Minibinder variants against a Bacteroidales DJ-1/PfpI domain protein

The binder covered a largely hydrophobic surface of a DJ-1/PfpI domain-containing protein from Bacteroidales, made up of a strand near the N terminus and the helices on either side. The structures and binding outcomes described here came from computational prediction, and none was measured experimentally.

Target sequence: MPDDYAALVLIGGFGWATQVAERVVPIIRQAVERGKIVGAICNGASFMAKCGFLNSVRHTGNGLEQLQTWGSENYTNPAGYVNAQAVSDRRIVTANGSATLEFARELLLLLENDTPERIEMYYQFNKQGFCALSITSKSIKKQ

Starting sequence of the 65-residue minibinder: RRSFFPFFLSDLSALAGRLRNKDGKSFPVIIIAFSYDDDDDDEAYLVFVSSDDDGGPVLKFFSLR

In silico complex, binder last:
Amino acid sequence: MPDDYAALVLIGGFGWATQVAERVVPIIRQAVERGKIVGAICNGASFMAKCGFLNSVRHTGNGLEQLQTWGSENYTNPAGYVNAQAVSDRRIVTANGSATLEFARELLLLLENDTPERIEMYYQFNKQGFCALSITSKSIKKQ
Amino acid sequence: RRSFFPFFLSDLSALAGRLRNKDGKSFPVIIIAFSYDDDDDDEAYLVFVSSDDDGGPVLKFFSLR
Repeated sequence: MPDDYAALVLIGGFGWATQVAERVVPIIRQAVERGKIVGAICNGASFMAKCGFLNSVRHTGNGLEQLQTWGSENYTNPAGYVNAQAVSDRRIVTANGSATLEFARELLLLLENDTPERIEMYYQFNKQGFCALSITSKSIKKQ
Repeated sequence: RRSFFPFFLSDLSALAGRLRNKDGKSFPVIIIAFSYDDDDDDEAYLVFVSSDDDGGPVLKFFSLR
């Protein structure tokens, strides 16, 4: 397991509900303790809630009730739940299952890949897609 | 959706352009995902993502134990 990394990312999937997922807990704990960026999307965020990693940060997921179900007594921060595509707080990034682009944007901001302005510019361009450009072109030409 | 890994990597690449920070240094990322195969649903794997000299992604796969 490499130790020299900037971010740990938990990708969504049903495997997070299985016992195998428990093997990841020490890895997540070490990343958080070392101040690494930790990102979790969809059921990756559900698993973070289950293990208590969202109890001190603003966060999101597939729904507050879903996180409460996964976390039971271990999830103690429903007040920190934000109904948004992605949330970043103190180097922990969470996102719902429809928000891979927003999730990537938040991670790149923390990784300082580019200026925030250029990251946002690319986000807006990719969010609109080629179909949006084609539709916009037709709309402008009509009147 | 069984796995978001291809979508996440695609979105990350589309936004990043190059997998380096503003100082030109690599920022390696560890991605944890589960198998796509139904028979292997309880198997986790780790992908170490770094960058080559041109800033393109370099992937190394490991089984998580």

The binder's helix laid F4, F8, L12 and L15 against the target, while its first strand paired with the target backbone at A7, V9 and I11. A connecting binder loop ran past target E112 and N113. Each variant was made from, and compared with, the parent sequence, meaning the best design up to that point. Residues below are the binder's unless assigned to the target.

R2E, S3T and F8M together were expected to weaken the complex. In the helix, F8 had lain against target V9, I11, F103, A104 and L107, whereas methionine reached only I11 and F103. The flexible chain may have filled this hydrophobic site less well than a ring, though the N-terminal changes could also have mattered: E2 met target F14 and T3 made no lasting contact. The parent sequence stayed.

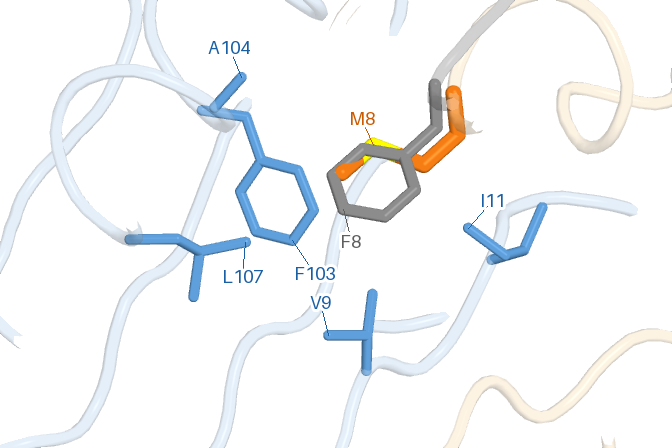
F8M with target V9, I11, F103, A104 and L107, with the old side chain gray, the new one orange and target residues blue. Each close-up shows one of several predicted models, with close polar atoms joined by dashes; some don't hold up in repeat predictions, and the text doesn't count them.

Introduced into the connecting loop, N21D was a neutral change for predicted binding and was not kept. Both side chains only grazed target L111, E112 and N113, which may be why the added charge mattered little.

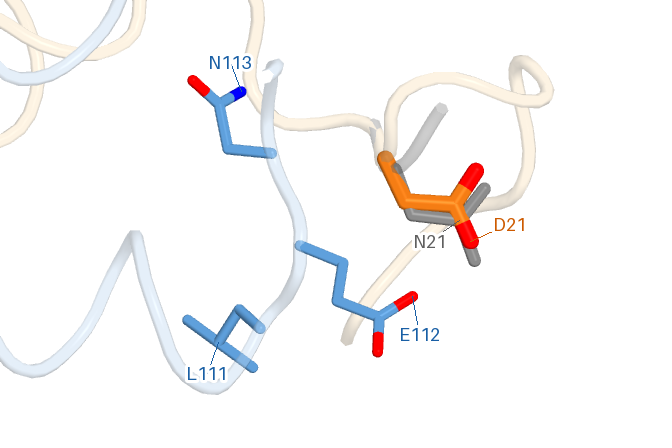
N21D beside target L111, E112 and N113.

The R2Q, A16H, A33T variant gave a predicted loss of affinity and was dropped. Just past the helix, H16 retained alanine's contact with target L108 and added a hydrogen bond to target N113. T33 still met target I11, and Q2 did little. However, D11 and L15 lost interactions with target L101, suggesting that the helix sat less well.

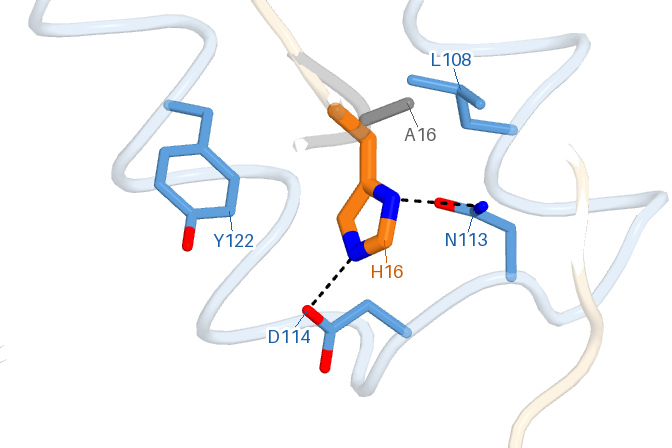
A16H with target L108, N113, D114 and Y122.

For the S10R, G17P, D42M variant, the modelled interface bound better, and this became the parent sequence. P17 added contact with target Y122 and may have stiffened the loop. In the second strand, D42 had only skimmed target T18 and V20, while uncharged M42 rested on target G15. Position 10 stayed clear of the target. Either new contact could have helped.

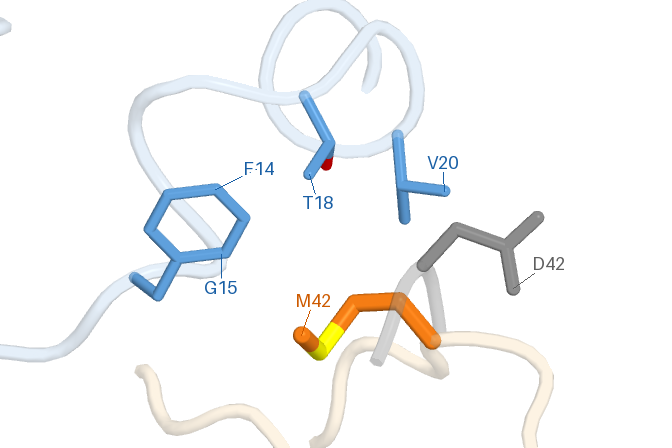
D42M with target F14, G15, T18 and V20.

L15T, I31M and F34M weakened predicted binding and were discarded. L15 had nestled among target L101, A104, R105, L108, Y122, Y123 and N126, but the shorter, polar threonine touched only L108. Both strand methionines preserved their predecessors' contacts, so the underfilled site at 15 was the likeliest cause, although F4 also lost some packing.

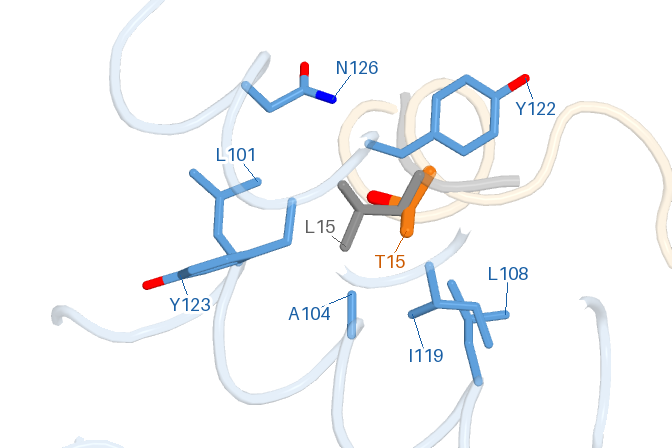
L15T with target L101, A104, L108, I119, Y122, Y123 and N126.

The combination of D11E, A16K and I30L was expected to weaken the complex and was set aside. D11 had hydrogen-bonded to target T100 and the backbone of target L101; the longer glutamate lost these bonds despite having the same charge. K16 left target L108, and L30 kept the strand pairing but lost target M1. Any of these losses could have contributed.

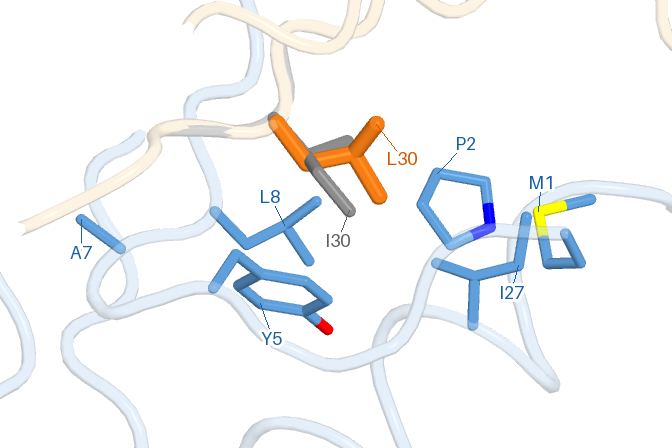
I30L with target M1, P2, Y5, A7, L8 and I27.

On its own, K22R was a setback for predicted binding, so the parent sequence stood. In the connecting loop, arginine preserved the backbone bond to target E112 and the contact with target D114, adding a salt bridge to E112 and contact with target T115. These gains did not explain the result.

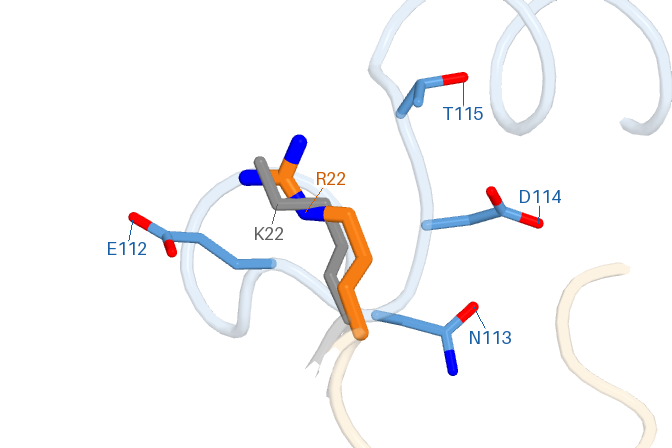
K22R with target E112, N113, D114 and T115.

The F5M, A14K, I32F variant showed a large predicted drop in affinity and was not retained. In the helix, M5 settled against target I11 and K14 against target N126. In the strand, F32 traded target L10 for target I27, while F4 lost target I11, I41 and T100. The ring at 32 may have been too bulky for a site that held isoleucine, though it was never tried alone.

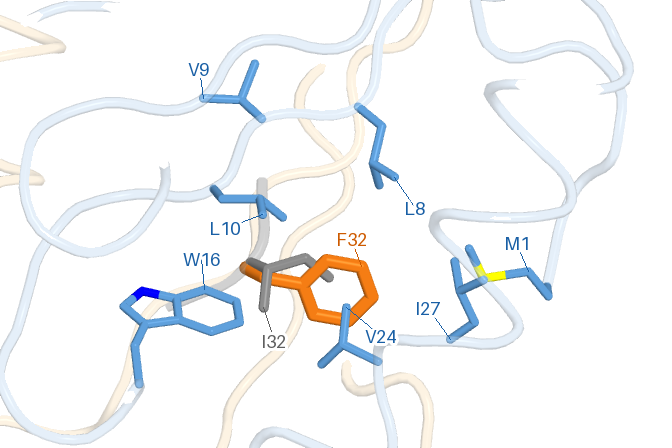
I32F with target M1, L8, V9, L10, W16, V24 and I27.

With R1W, I32L and L46I, the interface was computed to bind no differently, and the parent sequence remained. L32 kept target L8, L10, W16 and V24 and also reached target I27 and I28. I46 still met target M1, while W1 had less contact with target F14 than arginine had. Exchanges between similar aliphatic side chains appeared tolerable in these strands.

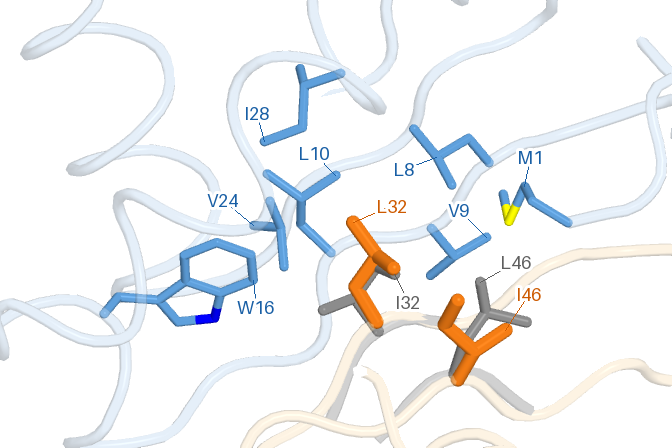
I32L and L46I with target M1, L8, V9, L10, W16, V24 and I28.

F34V had no clear effect on predicted binding and was not adopted. In the first strand, valine touched target G15, W16, V20 and A21 just as phenylalanine had, suggesting that a small hydrophobic side chain was enough.

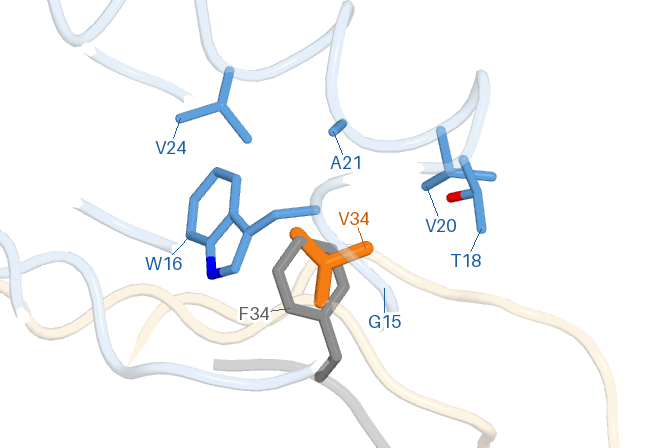
F34V with target G15, W16, T18, V20, A21 and V24.

R18K was expected to leave the complex about as strong as before, and the parent sequence was kept. This loop position bonded to target N113 through its backbone, which lysine supplied equally well.

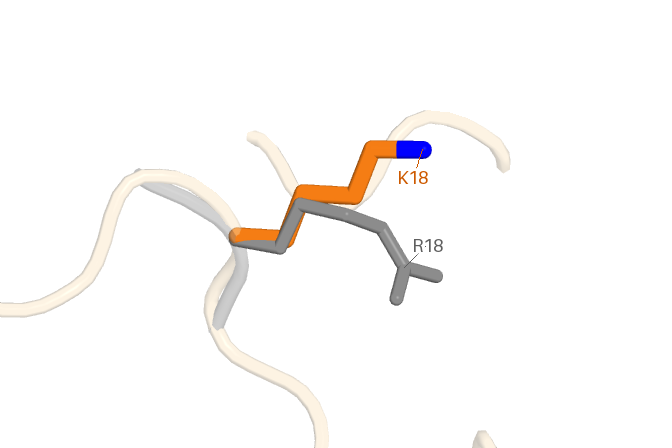
R18K, with no target residue close enough to be drawn.

Introduced together, F4R, A16K and R18F were a major setback for predicted binding and were abandoned. F4 had sat among target I11, G12, I41, C42, G97 and T100, and arginine held none of them, plausibly because its charge suited this uncharged site poorly. K16 again left target L108, and F18 met that leucine instead of bonding to target N113. F8 and D11 also lost contacts, so the disruption extended along the helix.

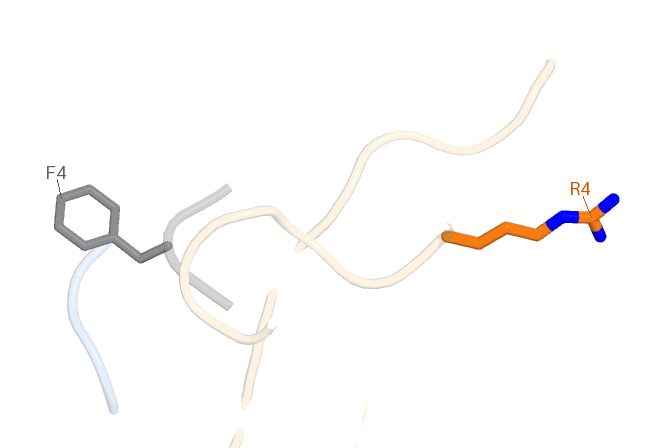
F4R, with the old binder laid onto the new pose and no target residue close enough to be drawn.

The F5L, K22R, D23R variant brought a predicted gain in affinity and became the parent sequence. Loop residue D23 had made no lasting contact, whereas R23 formed a salt bridge with target E112. R22 added contact with target T115, and position 5 still only brushed target I11. Since K22R alone had been unfavorable, the charge reversal near the acidic target loop was a plausible explanation, though it was not isolated.

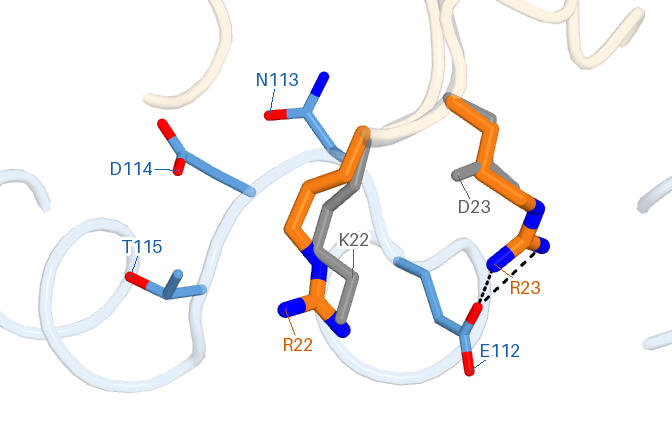
K22R and D23R with target E112, N113, D114 and T115.

For S26P, the interface was predicted to bind better, and the mutation was carried forward. Neither residue made steady contact with the target. Proline restricts the backbone and may have steadied the loop leading into the first strand.

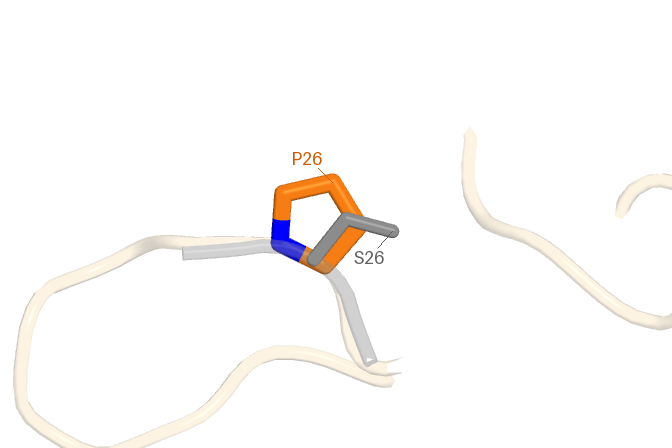
S26P, with no target residue close enough to be drawn.

L12F, P28W and L46I sharply weakened predicted binding and were rejected. In the helix, F12 extended beyond target L108 to target A104 and L111. W28 kept proline's contacts with target Y5 and A6, and I46 kept target M1, but V29 lost target V9 and I30 lost target P2. L46I had appeared in a neutral variant, so crowding by the new rings or loss of proline's rigidity seemed more likely causes.

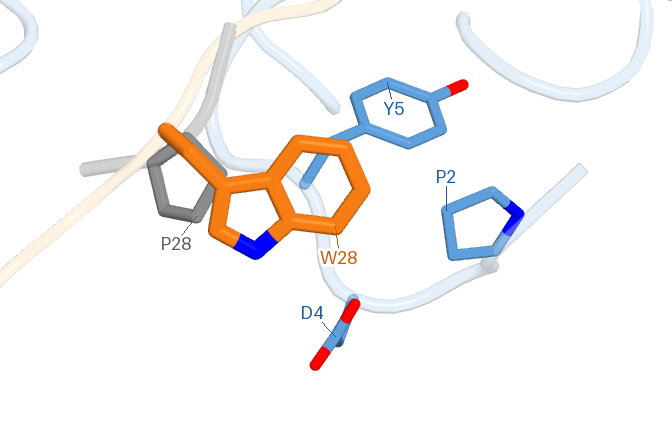
P28W with target P2, D4 and Y5.

D11N, R20F and N21Q were expected to weaken the complex and were not taken forward. N11 still bonded to target T100 but no longer to the backbone of target L101. F20 and Q21 had no steady contacts, and the loop lost its backbone bonds from positions 18 and 20 to target N113 and from 22 to target E112. R18 also came near the like-charged target R118. Loosening of this loop may have driven the loss.

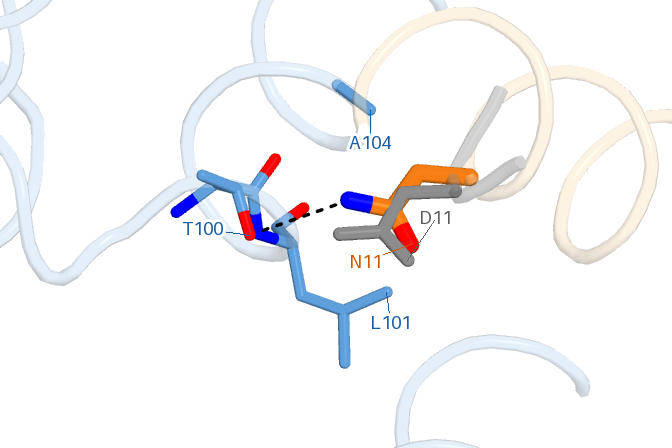
D11N with target T100, L101 and A104.

A16L alone was a severe setback for predicted binding, and the parent sequence held. Leucine still touched target L108, but L12 lost that contact, F8 lost target L107, and D11 lost its bond to the backbone of target L101. The larger side chain probably pushed the helix out of place, consistent with the poorer predictions for variants carrying histidine or lysine here.

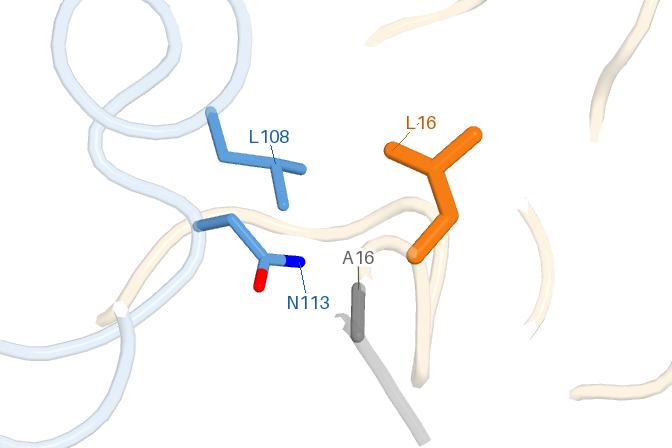
A16L with target L108 and N113.

The best design carried F5L, S10R, G17P, K22R, D23R, S26P and D42M. It was predicted to bind far better than the starting design, with a confidently modelled interface.

Final sequence: RRSFLPFFLRDLSALAPRLRNRRGKPFPVIIIAFSYDDDDDMEAYLVFVSSDDDGGPVLKFFSLR

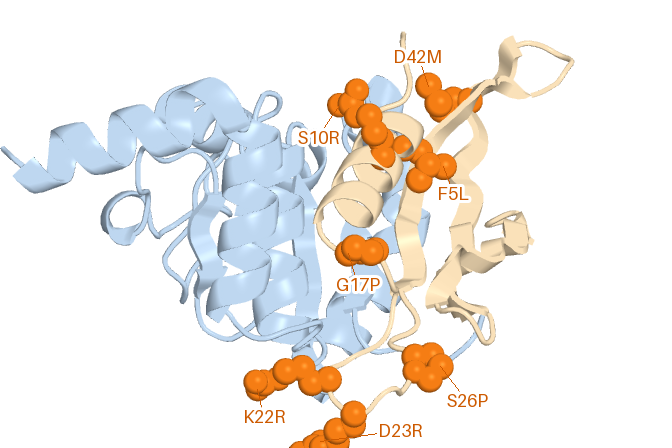
The final complex, with the target pale blue, the binder pale orange and side chains that differ from the start shown as orange spheres.

Overall, the predictions favored a helix with phenylalanine at 4 and 8 and leucine at 12 and 15, covering the hydrophobic surface from target I11 to target L108 and Y122. They also favored short, acidic D11 beside target T100 and L101. Most of this evidence came from combined mutations, but the preference for small alanine over leucine at 16 was shown directly.

In the first strand, the models favored backbone pairing through I30 and I32, with isoleucine or leucine at 32 and either phenylalanine or valine at 34. In the connecting loop, they favored intact backbone bonds to target E112 and N113, proline at 26 and, less certainly, proline at 17 and arginine at 23. Methionine at 42 likewise belonged to a favorable combination. The changes to avoid, on these predictions, were bulk at 16, K22R alone, and probably charged or polar residues at 4 and 15 and aromatic rings at 12, 28 and 32.